The starting design was a 64-residue minibinder with four strands and a helix, set against a largely helical site on an antitoxin from Actinomycetes. Its structures and all the changes in binding that follow came from calculation, not experiment.

Target sequence: MTTLPVAEARQLFSSLVEEAVKTHQRIRVTRNGRPAVVMIADDDYEAIMETIEVLSDPALMRGVLESEHDAEAGRYITGDEMSEIIAARADGIDLGDQTDVISDMHAAGVPDEVCMAALKAIIMRHRHEAAK

Starting binder: MRRDRVLVIRLDPDRWRYLVETPDPDALAERIVEALGGRVRVRMVPLPRPDGTTFYFAIVTPVR

The binder's first strand paired with the target backbone, Val6 to target Ile77. Binder Trp16, Tyr18 and Ile32 gathered around a greasy patch at target Met82 and Ile86, while Ile9, Leu19 and Phe57 met target Val64. Several binder arginines formed salt bridges with the acidic surface. Each mutant was made from the running best, initially this design, and compared with it.

The first mutant, V6L/R10E/R43V, gave a predicted loss. Leu6 preserved the strand pairing, and position 10 had no stable contact before or after. Val43 lay against target Ala47 and Glu50 but could not reproduce the arginine's salt bridge and hydrogen bond to target Asp43. Removing positive charge near an acidic surface may have been the cost.

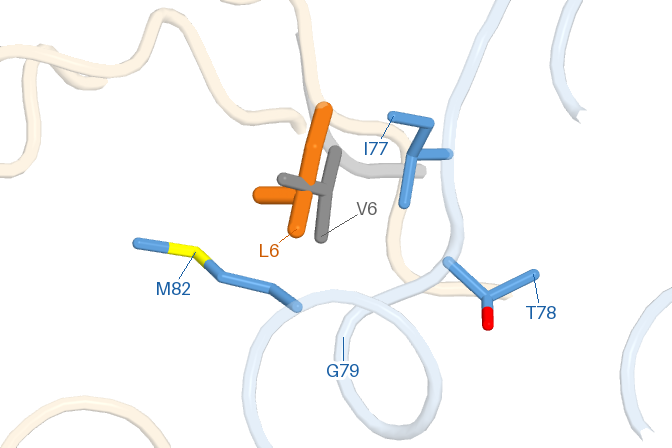
V6L beside target Ile77, Thr78, Gly79 and Met82, with the old side chain gray, the new one orange and target residues blue. Here and below, any dashes link polar atoms that lie close in one sampled model; some don't hold up in repeat predictions, and the text doesn't count them.

L19Y/V45A was favored by the calculation and became the running best. On the second strand, Tyr19 kept the leucine's contact with target Val64 and reached farther, packing against and hydrogen bonding to target Glu68. On the third, Ala45 settled against target Ala47, and the neighboring Pro46 gained a backbone hydrogen bond to target Thr51. Either substitution could have contributed.

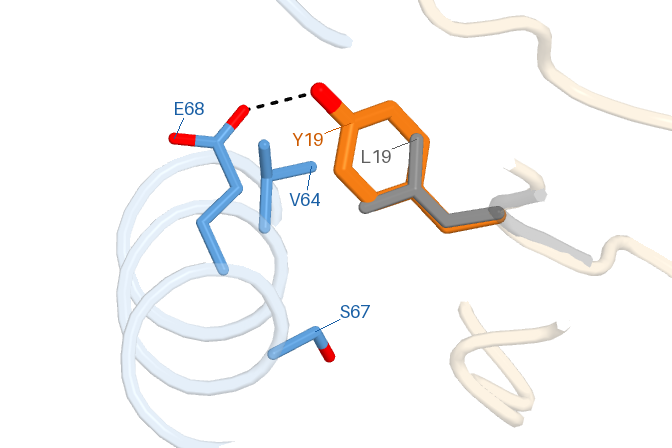
L19Y with target Val64, Ser67 and Glu68.

L7V/L36D/F55L underperformed in silico. The binder took a different pose, with position 7 moving from target Ser67, Glu68 and Ala71 to Ala47 and Thr51. Leu55 lacked the phenylalanine's contact with target Glu68, and Asp36 abandoned target Ile86 and Ala87. A carboxylate probably suited that nonpolar patch poorly.

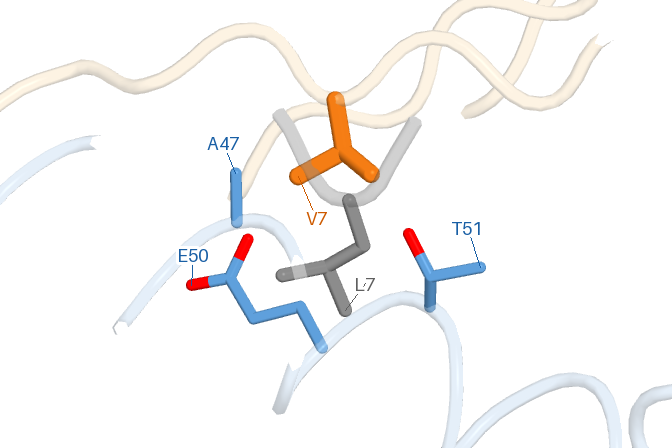
L7V with target Ala47, Glu50 and Thr51, the old binder overlaid on the new pose.

R2V/R10V/R15F/F55Y was expected to hurt. Phe15 exchanged salt bridges with target Glu50 and Glu53 for contact with target Leu60, and Val10 lost a bridge to target Asp94. Tyr55 moved from target Glu68 to Ser67, while position 2 stayed uninvolved. The pose shifted and the strand pairing broke, plausibly outweighing the new nonpolar contacts.

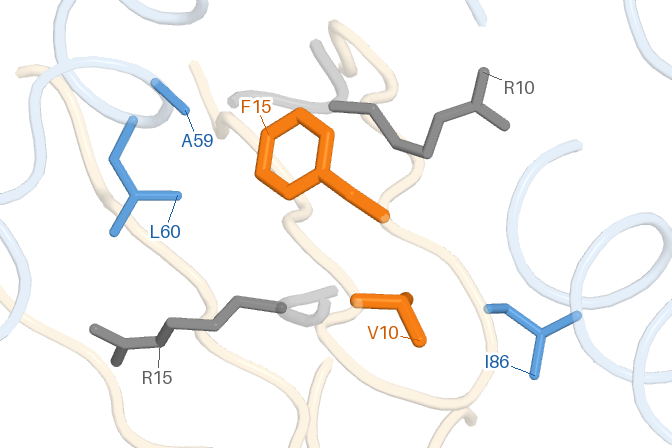
R15F and R10V with target Ala59, Leu60 and Ile86, the old binder superimposed on the new pose.

W16R/I32V/A45V was predicted to impair binding. Trp16 had covered target Ile86, Arg89 and Ala90, whereas Arg16 turned to target Glu50, and binder Arg15 and Arg17 lost their bridges to that glutamate. The shorter Val32 only grazed target Met82 and Ile86, and Val45 met Thr51 instead of Ala47. Thinner coverage of the greasy patch was a likely cause.

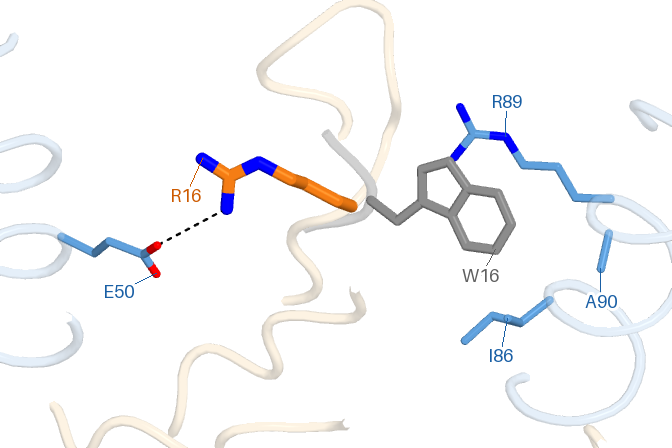
W16R with target Glu50, Ile86, Arg89 and Ala90.

R5I/L7V/Y18F/L36A brought a predicted gain and took over as the running best. Ile5 kept the contact with target Tyr76, and Val7 nestled among target Ser67, Asp70, Ala71 and Tyr76. Both are beta-branched residues, which generally suit a strand. Phe18 still covered target Met82 and Ile86, while Ala36 largely withdrew from the interface. L7V had also appeared in a losing mutant, so its companions evidently mattered.

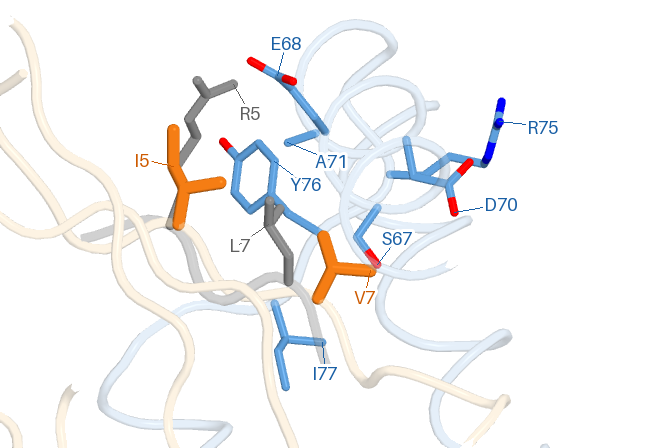
L7V and R5I with target Ser67, Glu68, Asp70, Ala71, Arg75, Tyr76 and Ile77.

The calculation strongly disfavored L28I/M44R/P46H. Pro46 had made a backbone hydrogen bond to target Thr51, which His46 merely brushed. Arg44, like the methionine, hardly reached the target. In the binder's helix, Ile28 switched from target Gly79 to Met82, and binder Val20 lost hold of that methionine. Both regions were disturbed, so the cause remained ambiguous.

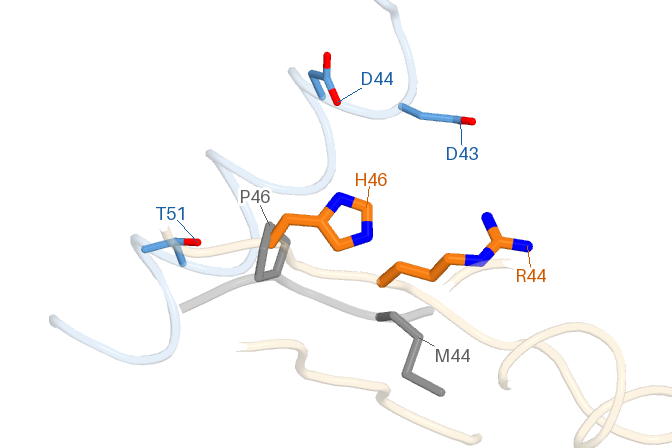
P46H and M44R with target Asp43, Asp44 and Thr51.

D4L/F18L/I59V produced a large predicted loss. Leu4 added contacts with target Thr78 and Met82 and took over the backbone pairing with Ile77 from binder Val6, suggesting that the strand had slipped. Leu18 reached target Met82 but, unlike the aromatic ring, missed Ile86. Val59 retained the contact with target Glu50.

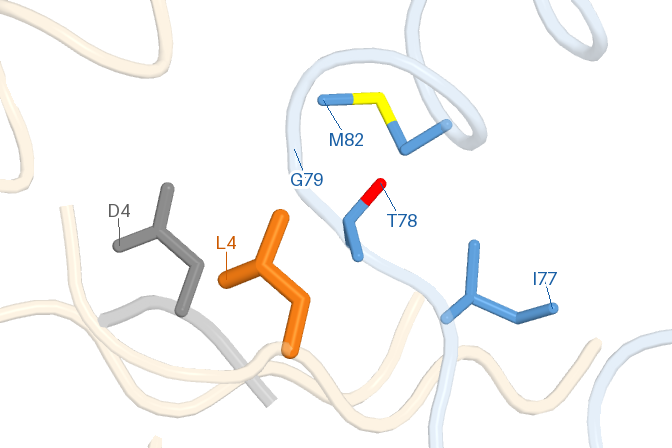
D4L with target Ile77, Thr78, Gly79 and Met82.

R3Y/R49Y left predicted binding about the same and was set aside. Tyr3 gave up the arginine's contacts with target Tyr76 and Asp112. Tyr49 replaced a salt bridge to target Glu68 with a hydrogen bond and packing. Those bridges seemed dispensable, or else their loss was offset, perhaps by binder Arg15 regaining target Glu53.

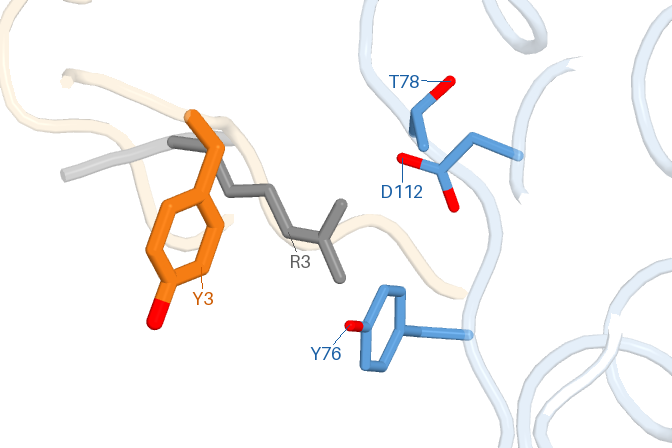
R3Y with target Tyr76, Thr78 and Asp112.

R3M/I5W/W16E/A35S was expected to hurt considerably. Met3 lost the arginine's contacts, and bulky Trp5 only skimmed target Tyr76, where isoleucine had fitted. Glu16 formed a salt bridge with target Arg89 but left Ile86, while Ser35 stayed against target Ser83. One new charge pair apparently could not compensate for the combined changes.

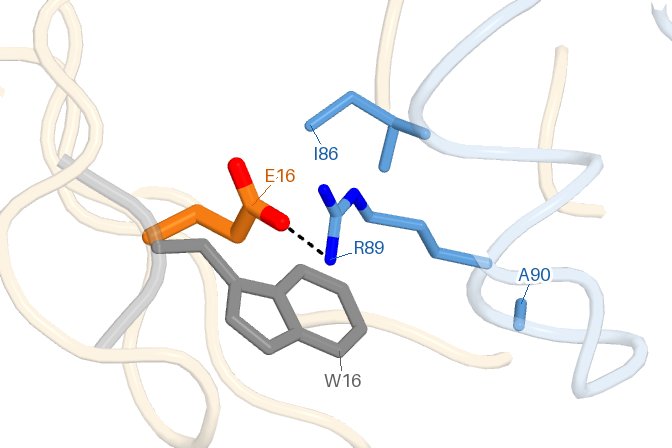
W16E with target Ile86, Arg89 and Ala90.

V8N/L28V/R31F fell far behind in silico. Asn8 lost the valine's already faint contacts, and Val28 no longer reached target Gly79. Phe31 lay along target Gly79, Asp80 and Ser83 but sacrificed the salt bridge to Asp80. Binder Asp4 and Ile5 also lost contacts, suggesting that this end of the interface had loosened.

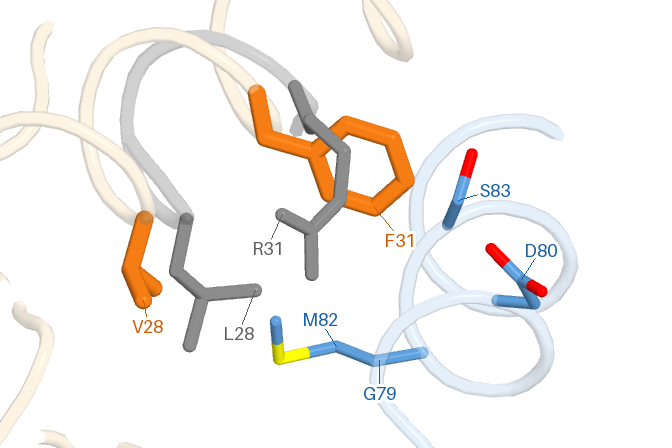
R31F and L28V with target Gly79, Asp80, Met82 and Ser83.

V7R/F18Y/F55W made no appreciable predicted difference and was not kept. Arg7 traded some of the valine's packing for salt bridges to target Asp70 and Asp100, but came near the like charge of target Arg75. Tyr18 still covered target Met82 and Ile86 and added a hydrogen bond to Arg89. Trp55 moved from target Val64 to Glu68 and Ala71. Gains and costs may have cancelled.

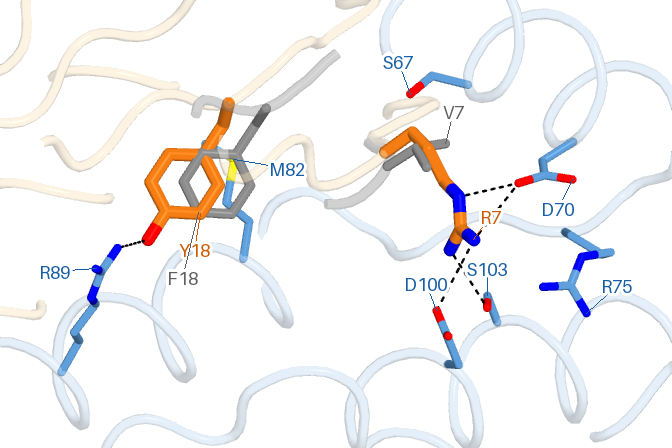
V7R and F18Y with target Ser67, Asp70, Arg75, Met82, Arg89, Asp100 and Ser103.

The calculation was essentially indifferent to W16S/A36L, so the running best stood. Ser16 replaced the tryptophan's packing on target Ile86 and Arg89 with a hydrogen bond to that arginine, while Leu36 restored contact with target Ile86 and Ala87. Tryptophan was therefore not essential, possibly because Ile86 could be covered from the helix instead.

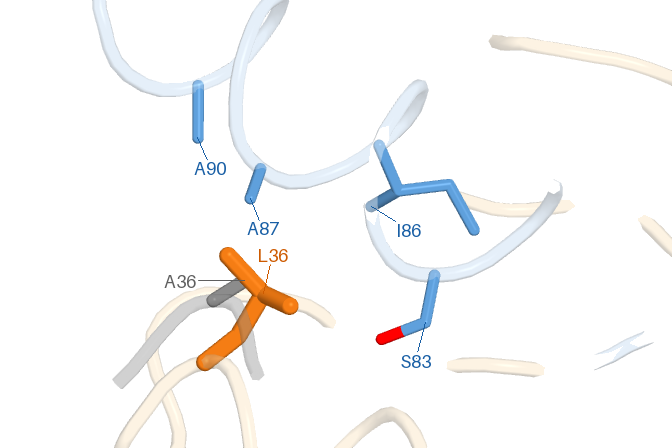
A36L with target Ser83, Ile86, Ala87 and Ala90.

Y19F/D26E came out roughly level in silico and was not carried forward. Phe19 kept the contacts with target Ser67 and Glu68 and added Val64, while position 26 only grazed target His24 in either form. The tyrosine's earlier hydrogen bond was already absent in the running best, so its hydroxyl appeared optional here.

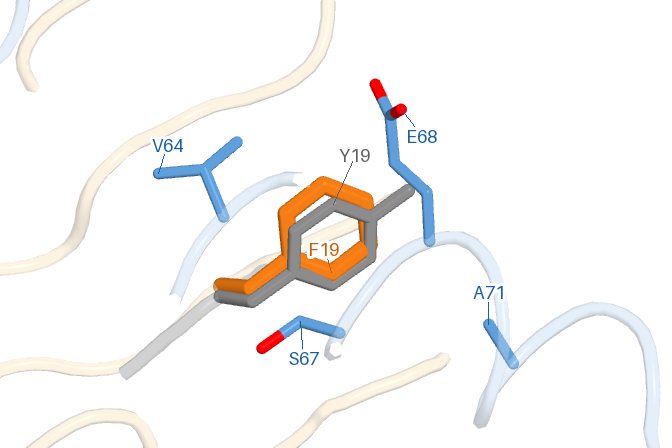
Y19F with target Val64, Ser67, Glu68 and Ala71.

A predicted loss followed E21N/L28M/I32L/R43Y. Asn21 dropped a marginal contact with target Ala71, and Met28 remained against Gly79. Leu32 held target Met82 and Ser83 but missed Ile86, while Tyr43 met target Ala47 instead of Glu46. As with valine earlier, replacing Ile32 cost contact with the greasy patch, although losing Arg43's charge could also have mattered.

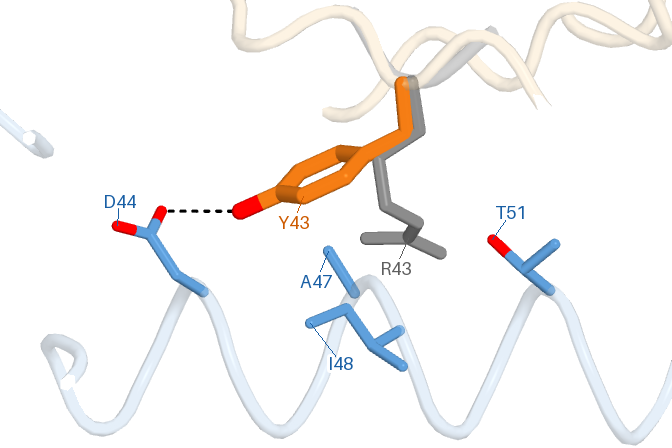
R43Y with target Asp44, Ala47, Ile48 and Thr51, the old binder overlaid on the new pose.

D4N/R10K was disfavored by the calculation. Asn4 stayed beside target Gly79. Arg10 had formed salt bridges with target Asp97 and Asp100 and a hydrogen bond with Thr99, whereas Lys10 simply rested on target Leu60. Arginine's guanidinium can engage several partners at once, which may explain why lysine did not reproduce those contacts despite its matching charge.

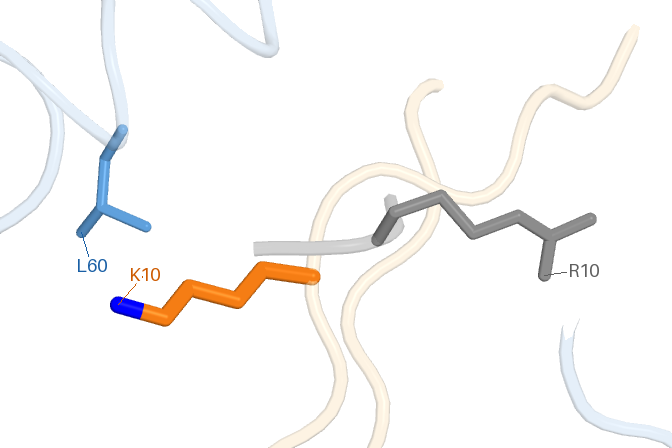
R10K with target Leu60, the old binder superimposed on the new pose.

W16Y/E21G/F55L was predicted to impair binding severely. The pose shifted, taking position 16 from target Ile86 and Arg89 to Glu68, and position 55 from target Val64 to Glu50. Gly21 made no stable contact, and its flexibility may have unsettled the second strand. F55L had now twice accompanied an altered pose, though never alone.

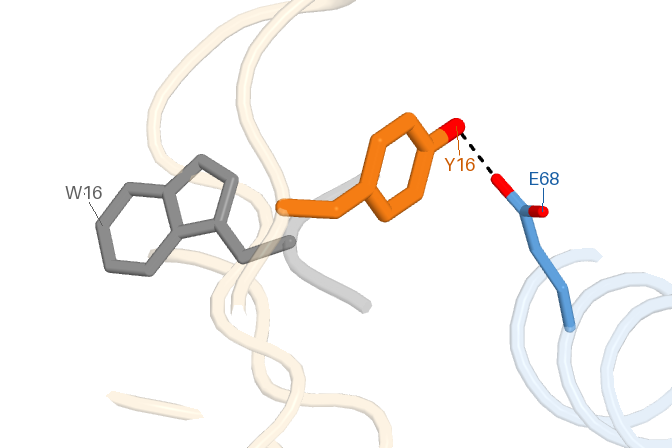
W16Y with target Glu68, the old binder overlaid on the new pose.

A45I/F57V/P62R outperformed the running best in silico and replaced it. Ile45 added target Val54 to the alanine's contacts with Glu50 and Thr51. The smaller Val57 kept target Val54 but released Val64, perhaps making room for the isoleucine. Pro62 had made no stable contact, whereas Arg62 hydrogen bonded to the backbone of target Arg89 and Ala90, near a helix end where exposed carbonyls welcome a positive group. No mutant separated these contributions.

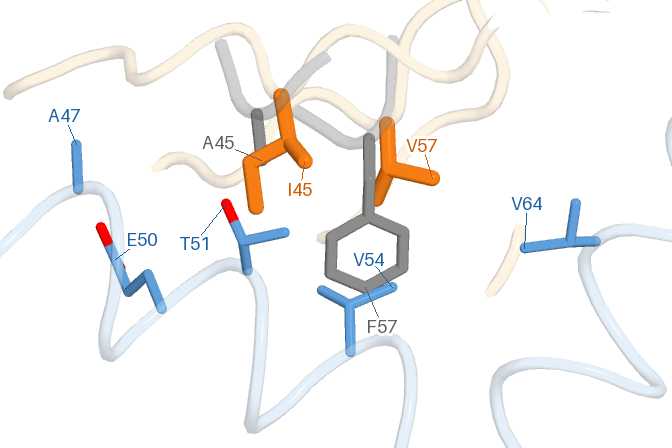
A45I and F57V with target Ala47, Glu50, Thr51, Val54 and Val64.

With L11Q/R31H, predicted binding was practically unchanged, and the running best was retained. Gln11 kept the leucine's packing on target Arg89 and added a hydrogen bond. His31 exchanged the salt bridge to target Asp80 for a hydrogen bond to Ser83, suggesting that a polar partner could serve here without that bridge.

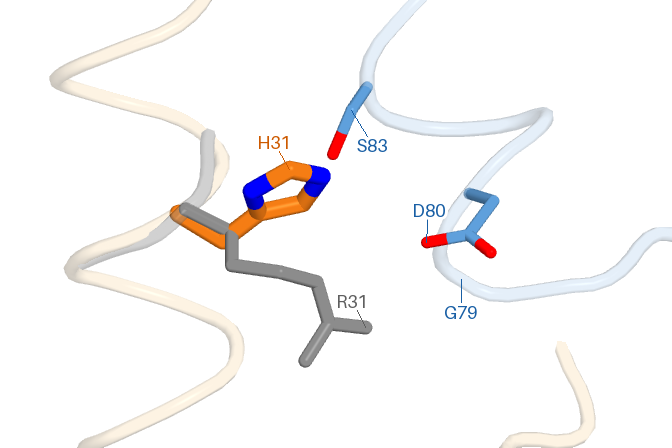
R31H with target Gly79, Asp80 and Ser83.

The overall best design thus carried R5I/L7V/Y18F/L19Y/L36A/A45I/F57V/P62R. It had a confidently modelled interface and was predicted to bind far better than the starting design.

Final binder: MRRDIVVVIRLDPDRWRFYVETPDPDALAERIVEAAGGRVRVRMIPLPRPDGTTFYVAIVTRVR

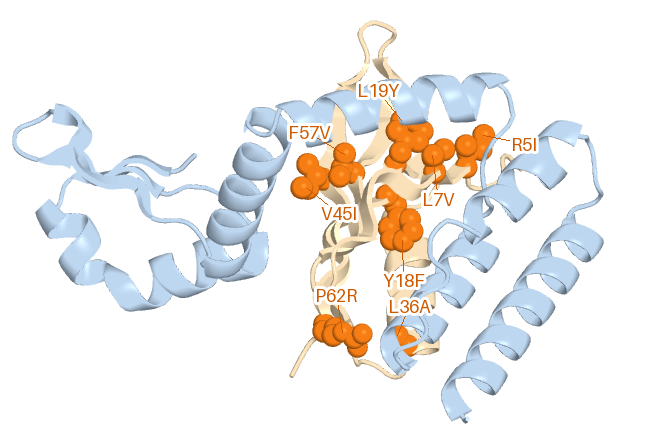
The whole final complex, with the target pale blue, the binder pale orange and side chains that differ from the start as orange spheres.

For this target, the predictions favored a first strand paired through Val6 to target Ile77, flanked by beta-branched residues at positions 5 and 7. They favored covering target Met82 and Ile86 with Ile32 and an aromatic ring at position 18, supported by Trp16 or, alternatively, Leu36. A ring at position 19 suited target Ser67 and Glu68, and Ile45 with Val57 suited the surface around target Val54. At the edges, the calculation preferred designs with arginines at positions 10, 15 and 43, facing acidic residues, and at 62, facing backbone carbonyls. Positions 3, 31 and 49 tolerated some other polar or aromatic side chains.

Because substitutions always came in groups, the warnings rested on combinations. The predictions disfavored mutants that removed those edge arginines, put a charge at position 16 or 36, shrank the rings at 18 or 55 to leucine, or replaced Leu28 or Ile32. Above all, they favored keeping the strand pairing and the nonpolar patch intact while adding contacts around them.